# Side-chain swaps in a minibinder against region 4 of Actinomyces sigma-70

The site on region 4 of Actinomyces sigma-70 poses a problem of mixed chemistry. Aromatic and aliphatic groups lie among charged side chains and exposed loop backbone, so a binder must cover nonpolar surface while accommodating polar neighbours.

Target sequence: MTAATTSSASPRAGTVRVPDVSARTGSDAAEVLNHLNTLAARQQQLQDQLSTLRDERDDLILRGLASGLSSSELAEKAQLTGARVRAIADAAADSSARERVSQAMTKLIEHEPAICTTYGALAEAVGIGSAKGVASSLATNPAVPARAGARVLLLRWANPALGGYIIPSEEPSWQTQGDDTASRLECLQAEHLVVQVTSPNGPVWLVPFDRVVADAEALGSIIS

Starting 63-residue minibinder: MSPEEYKEEARQSDLRKIDKLVARGKRDPSLRGRVEVALQDWFEIGDHLTEEDLRRFLRALRA

Structure prediction before any mutation:
């Protein structure tokens, strides 16, 4: 009863948790594995520090540009190329624009009654420098559903004689959420945003003017 | 900068942005239709792309 320390209750009493062969080749093997673990941890720590440093550098570059410093002076001080400084600025501008467009499109879809807008009004309302930038943002952001992108029209489609924006019938299909594709016209038809009218060249589909907000201030109120 | 130099700088800036857009559409085929519409809309919106430019970019995207 004195040995009631249950020597049999220690399954670990049998064998080492580590292969016996490795243990028999000595404390050198254990020391090697411990040192490798330490080096791996140090390497990860240095990689994390480098990532943090890069983020701080890029932030300082962006702040320097906003303060009026030249890209060539920033490149010299940061030990980067001018092209790399420009790439950092472009990536930040693209990310900010993408977020603003995505938020605006969410608000546009949620608005009642359903409405369309124009590239120019949207660009001005979200503070992007051009309608072309909006077009790029909508094309490259899969988080914006096709039905939202379809509501953004070209100013040139306006037809005062017919009372709306004529929607082309032969545009390529956009990807929808998930697997289906749909054209701009198909998306607008599904949401009842278009009407069919007679024109000199036959029937056309248009978004009536009263379903389009083409004024940037009015749009800004809707998407704020 | 002269008016001619300003126009050429704007054109080269547009061409660079469109190259990125086409590359994005080639890299991700699920965006090809969106990129194709965007190229047509750029041509209709912008002042710096020619019809020849549009055909070239559409051909590159579709290749």
């Amino acid at each position: 009863m004195t040995a009631a320390t249950t020597s049999s209750a220690s399954p670990r009493a049998g064998t080492v948790r580590v292969p016996d062969v490795s243990a028999r080749t000595g404390s050198d093997a254990a020391e090697v594995l411990n040192h490798l673990n330490t080096l791996a941890a140090r390497q990860q720590q240095l990689q994390d520090q480098l990532s943090t440093l890069r983020d701080e550098r890029d932030d300082l570059i962006l702040r320097g540009l906003a303060s009026g410093l030249s890209s060539s002076e920033l490149a010299e001080k940061a030990q980067l190329t001018g092209a790399r400084v420009r790439a950092i600025a472009d990536a930040a501008a693209d990310s900010s624009a993408r977020e603003r467009v995505s938020q605006a499109m969410t608000k546009l879809i949620e608005h009642e009654p359903a409405i369309c807008t124009t590239y120019g009004a949207l660009a001005e309302a979200v503070g992007i420098g051009s309608a072309k930038g909006v077009a790029s943002s909508l094309a490259t952001n899969p988080a914006v559903p096709a039905r939202a992108g379809a509501r953004v029209l070209l100013l040139r489609w306006a037809n005062p004689a017919l009372g709306g924006y004529i929607i082309p019938s032969e545009e390529p299909s956009w990807q929808t959420q998930g697997d289906d594709t749909a054209s701009r016209l198909e998306c607008l038809q599904a949401e009842h945003l278009v009407v069919q009218v007679t024109s000199p060249n036959g029937p056309v589909w248009l978004v009536p003017f009263d379903r389009v907000v083409a004024d940037a201030e009015a749009l800004g109120s809707i998407i704020s | 900068m002269s008016p001619e130099e300003y126009k050429e700088e704007a054109r080269q800036s547009d061409l660079r942005k469109i190259d990125k857009l086409v590359a994005r559409g080639k890299r991700d085929p699920s965006l090809r239709g969106r990129v194709e519409v965007a190229l047509q809309d750029w041509f209709e919106i912008g002042d710096h792309l020619t019809e020849e430019d549009l055909r070239r970019f559409l051909r590159a995207l579709r290749a």

All structures are computer models, and all binding outcomes are predicted from them rather than measured. Each variant makes one swap in the template, the best design up to that point, and is compared with it. Swaps are always in the binder, and the contact partners named belong to the target.

## 1. R24D

Arg24, in binder helix 1, rests against target Thr140. With aspartate here, predicted affinity is essentially unchanged, and the starting design remains the template. Asp24 still meets Thr140, which suggests that this contact depends little on charge or side-chain length.

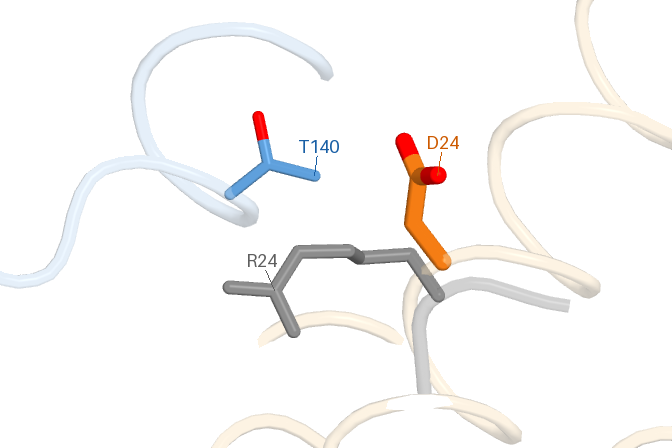
R24D beside target Thr140, with the old side chain in gray, the new one in orange and target residues in blue. Here and below, any dashes link polar atoms that lie close in one sampled model; only those that persist from model to model count as bonds in the text.

## 2. E44T

Glu44, in binder helix 2, lies against target Leu154 and makes a backbone hydrogen bond with Arg156. The threonine variant is predicted to bind far worse. No reliable binding mode emerges, but a short, β-branched residue may both reach Leu154 poorly and disturb the helical backbone.

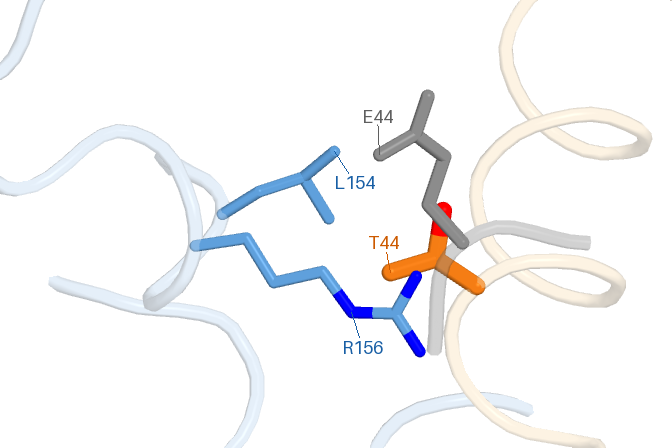
E44T overlaid on the template's pose, with target Leu154 and Arg156.

## 3. V37Y

Val37, in helix 2, sits against Pro172 and Trp174 of a target loop. Tyrosine makes the modelled interface deteriorate sharply. The binder has no dependable placement, plausibly because a phenol ring is too large for the space that valine fills.

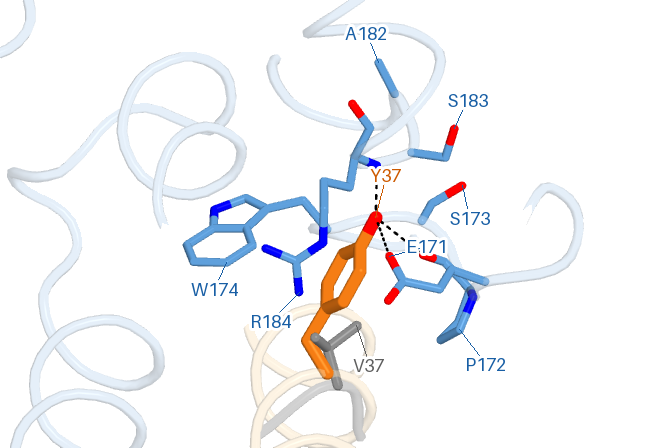
V37Y with the target loop from Glu171 to Trp174 and nearby Arg184.

## 4. E36P

Glu36, in helix 2, also touches target Pro172. The proline variant comes out far behind in the prediction. Its position on the target is uncertain. Proline lacks an amide hydrogen and probably distorts the helix that carries most of the interface.

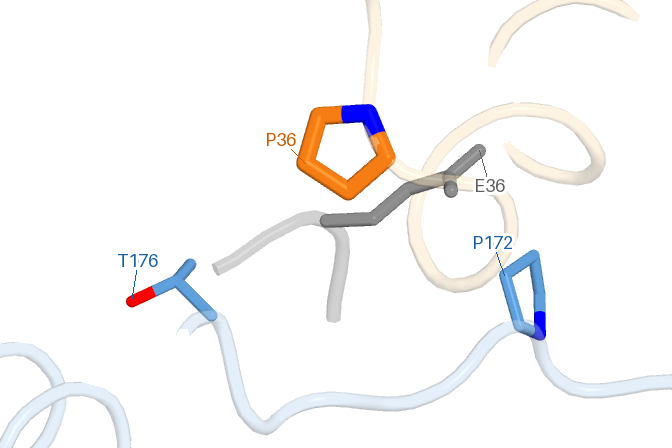
E36P with target Pro172 and Thr176.

## 5. A38S

Ala38, in helix 2, only grazes target Ala135 and Ala139. Serine lowers predicted affinity greatly and leaves the complex without a trustworthy arrangement. Such light contacts do not explain so large a loss, although a hydroxyl may be costly to bury between nonpolar surfaces.

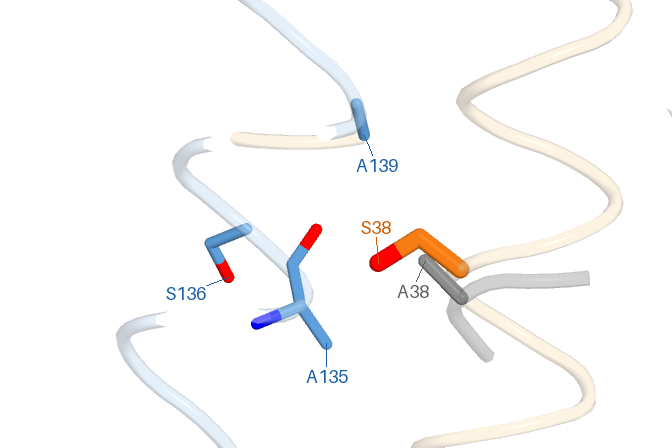
A38S with target Ala135, Ser136 and Ala139.

## 6. L31P

Leu31, early in helix 2, leans on target Thr140. With proline, the binder is predicted to bind much worse. The model cannot place it reliably. Loss of leucine's nonpolar bulk, a constrained backbone, or both could be responsible.

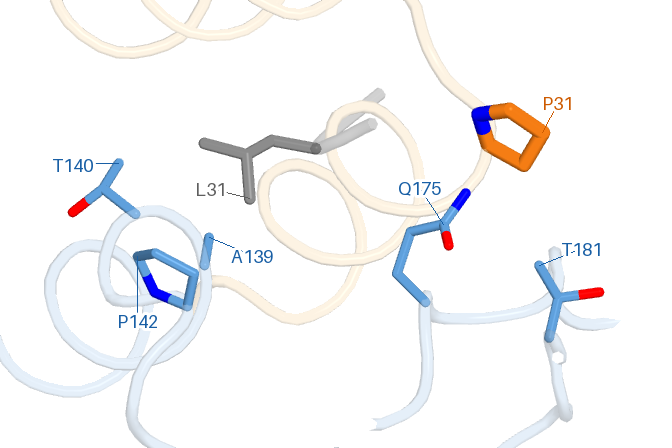
L31P overlaid on the template's pose, near target Ala139, Thr140 and Pro142.

## 7. L21F

Leu21, in helix 1, brushes target Ser136, Ala139 and Thr140. Phenylalanine puts the variant far behind in the prediction, with no credible docking. The swap preserves hydrophobicity, so the likelier problem is fitting a rigid, wider ring against the target helix or within the binder.

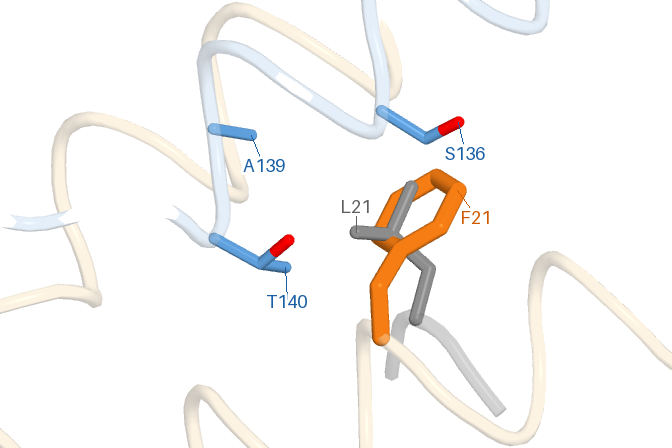
L21F with target Ser136, Ala139 and Thr140.

## 8. R34A

Arg34, in helix 2, hydrogen-bonds to the backbone of target Leu138, Asn141 and Val144, and lies along Ala139 and Trp174. On its truncation to alanine, predicted affinity is far lower. No well-defined complex remains. A methyl group cannot donate hydrogen bonds, so the swap probably removes a major anchor.

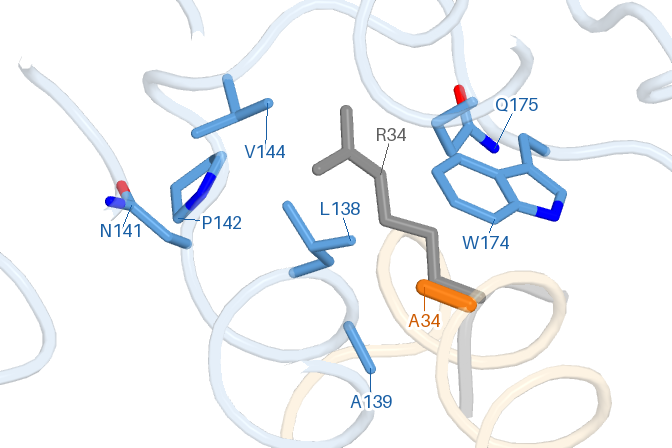
R34A overlaid on the template's pose, with target Leu138, Ala139, Asn141, Val144 and Trp174.

## 9. D41G

Asp41, in helix 2, touches target Tyr119 and Leu154, hydrogen-bonds to Tyr119 and forms a salt bridge with Arg184. It also lies near the like charge of Glu171. The glycine variant is predicted to bind worse.

Gly41 retains only a faint contact with Leu154. New contacts elsewhere, from binder Leu21 to Ser136, Ala38 to Ala135 and Glu44 to Arg156, do not compensate. Removing the side chain probably leaves a gap, and glycine may also loosen the helix.

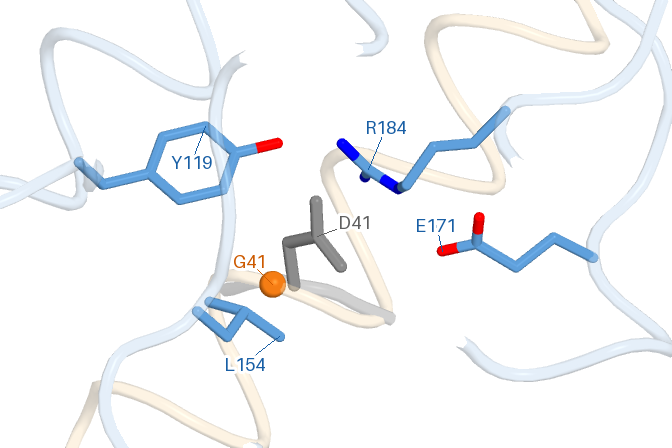
D41G with target Tyr119, Leu154, Glu171 and Arg184.

## 10. R34Y

Tyrosine now replaces Arg34, the residue that bonds to the target backbone at Leu138, Asn141 and Val144. The modelled interface deteriorates severely, and no convincing binding mode is found. Taken with R34A, this suggests that bulk is no substitute for arginine's flexible reach and hydrogen-bonding guanidinium group.

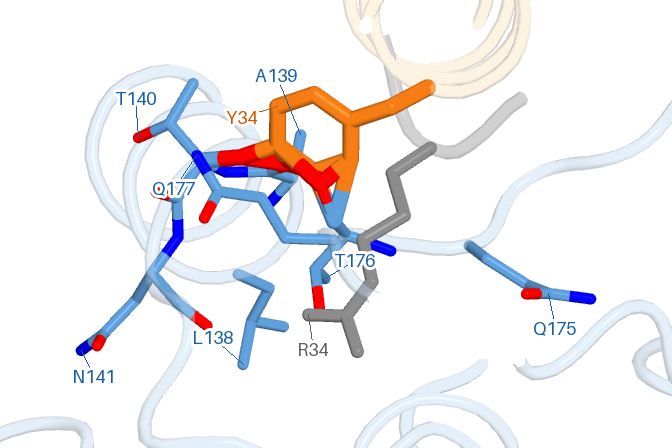
R34Y with target Leu138, Ala139, Thr140, Asn141 and the stretch from Gln175 to Gln177.

## 11. E44L

Leucine replaces Glu44 beside target Leu154 and Arg156. The variant comes out far behind in the prediction and cannot be positioned with confidence. Leucine suits helices, so helix disruption cannot readily explain both swaps here. Each removes the carboxylate, whose charge may be favourable near Arg156 even though the template shows no salt bridge there.

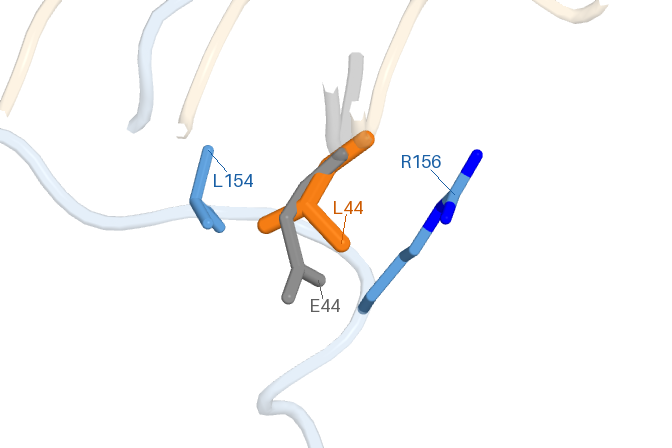
E44L overlaid on the template's pose, with target Leu154 and Arg156.

## 12. W42T

Trp42, in helix 2, covers target Lys132 and hydrogen-bonds to its backbone and to Ser136. With threonine, predicted affinity is lower. Thr42 keeps contact with Lys132 but loses the hydrogen bonds, suggesting that the indole contributes both reach and polar bonding.

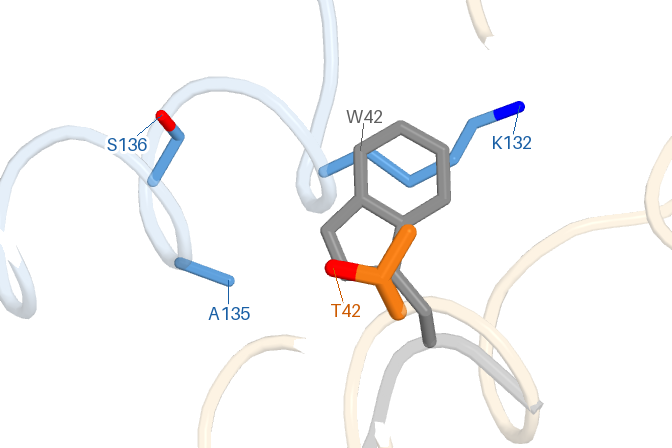
W42T with target Lys132, Ala135 and Ser136.

## 13. I45M

Ile45, in helix 2, nestles among target Tyr119, Ala131, Lys132 and Leu154. The methionine variant is predicted to bind better and becomes the template. Met45 touches the same residues, so the contacts alone do not explain the gain. An unbranched, flexible chain may fit this patch more closely and suit the helix better.

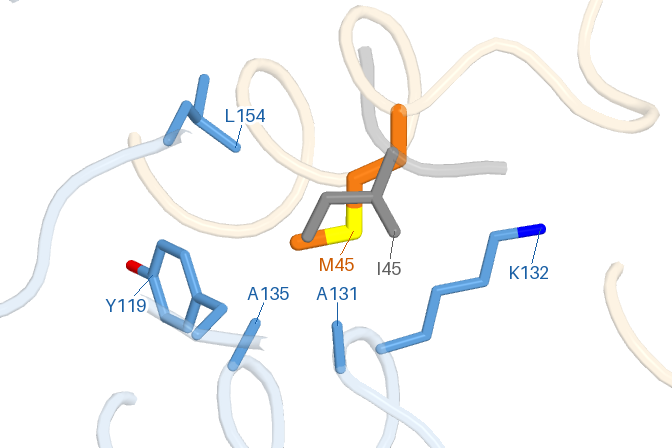
I45M with target Tyr119, Ala131, Lys132, Ala135 and Leu154.

## 14. D41M

In the template carrying Met45, methionine replaces Asp41, which bonds to target Tyr119 and Arg184, touches Leu154 and sits near Glu171. The modelled interface improves, and this swap is carried forward as well.

Met41 lies against Tyr119 and Leu154 and reaches Trp157. The hydrogen bond and salt bridge disappear, as does the like-charge pairing with Glu171. Glycine also removed that charge yet fared worse, so the gain probably depends on filling the site with a nonpolar chain.

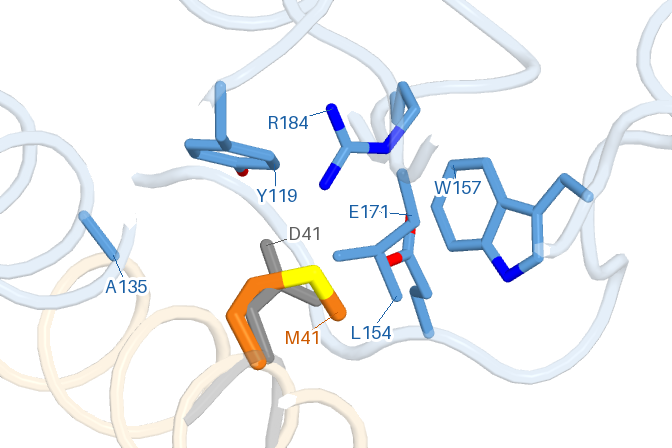
D41M with target Tyr119, Leu154, Trp157, Glu171 and Arg184.

## 15. Q40R

Gln40, in helix 2, makes slight contact with target Glu171 and Pro172. Arginine leaves the prediction about level, and the template is retained. Arg40 merely skims Pro172 and forms no salt bridge with Glu171, consistent with a peripheral position.

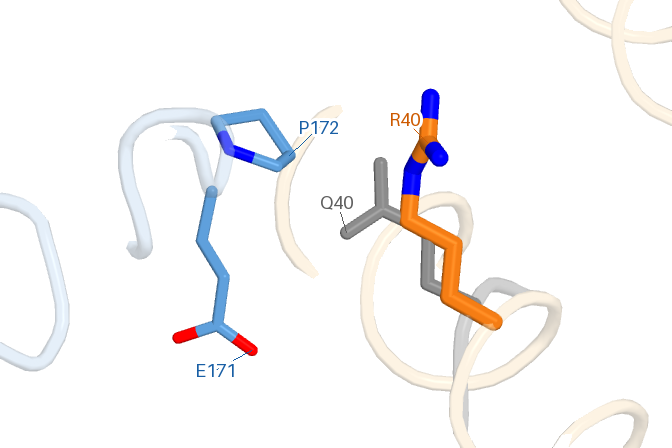
Q40R with target Glu171 and Pro172.

## 16. L21E

In the current template, Leu21 of helix 1 rests on target Ser136. With glutamate, predicted affinity is much lower, and the swap is not kept.

Glu21 still touches Ser136, and binder Ala38 gains contact with Ala135. However, binder Leu31 loses Thr140, and binder Arg24 comes near the like charge of target Arg98. A carboxylate in leucine's place may unsettle the seating of both helices. Together with L21F, this points to a need for both aliphatic character and suitable size.

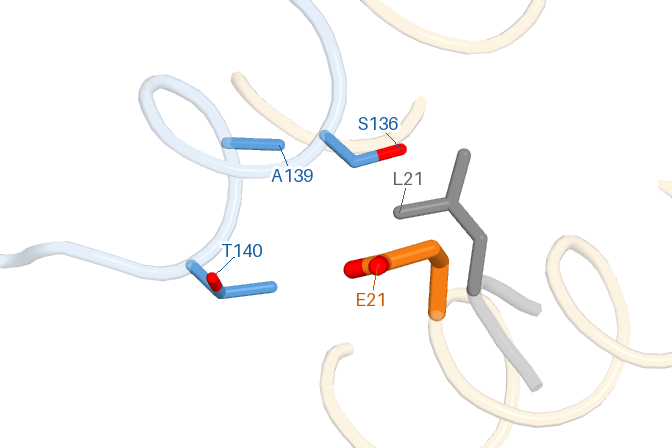
L21E with target Ser136, Ala139 and Thr140.

## The resulting design

The best design combines I45M and D41M. It is predicted to bind far better than the starting design, and its interface is modelled with confidence.

Final sequence: MSPEEYKEEARQSDLRKIDKLVARGKRDPSLRGRVEVALQMWFEMGDHLTEEDLRRFLRALRA

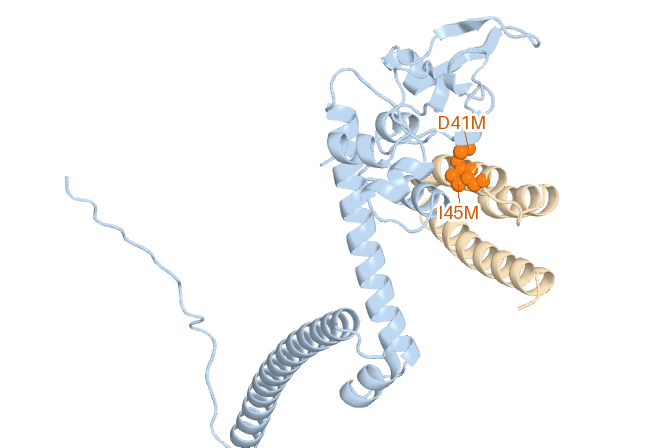
The final complex, with the target in pale blue, the binder in pale orange and the changed side chains, Met41 and Met45, as orange spheres.

## What this target wants from a binder

The predictions favor an interface carried mainly by binder helix 2. Flexible nonpolar chains at positions 41 and 45 suit the target patch around Tyr119 and Leu154. At position 41, methionine is preferred even to a salt-bridging aspartate.

The models also favor keeping specific polar groups. Arg34 bonds to the target backbone, at Asn141, Val144 and Gln175 in the final design. Trp42 engages Lys132 and Ser136, while Glu44 meets Leu154, Arg156 and, in the final design, Trp157. Binder Asp14 keeps its salt bridge with Lys132, although its contribution is untested.

Elsewhere, the preference is for aliphatic residues of matched size: leucine at 21 and 31, valine at 37 and alanine at 38. Positions 24 and 40 tolerate the charge changes tried, without predicted benefit. The predictions argue against proline or glycine at the helix 2 positions tested, aromatic rings at 21 or 37, polar groups at 21 or 38, and giving up Arg34, Trp42 or Glu44.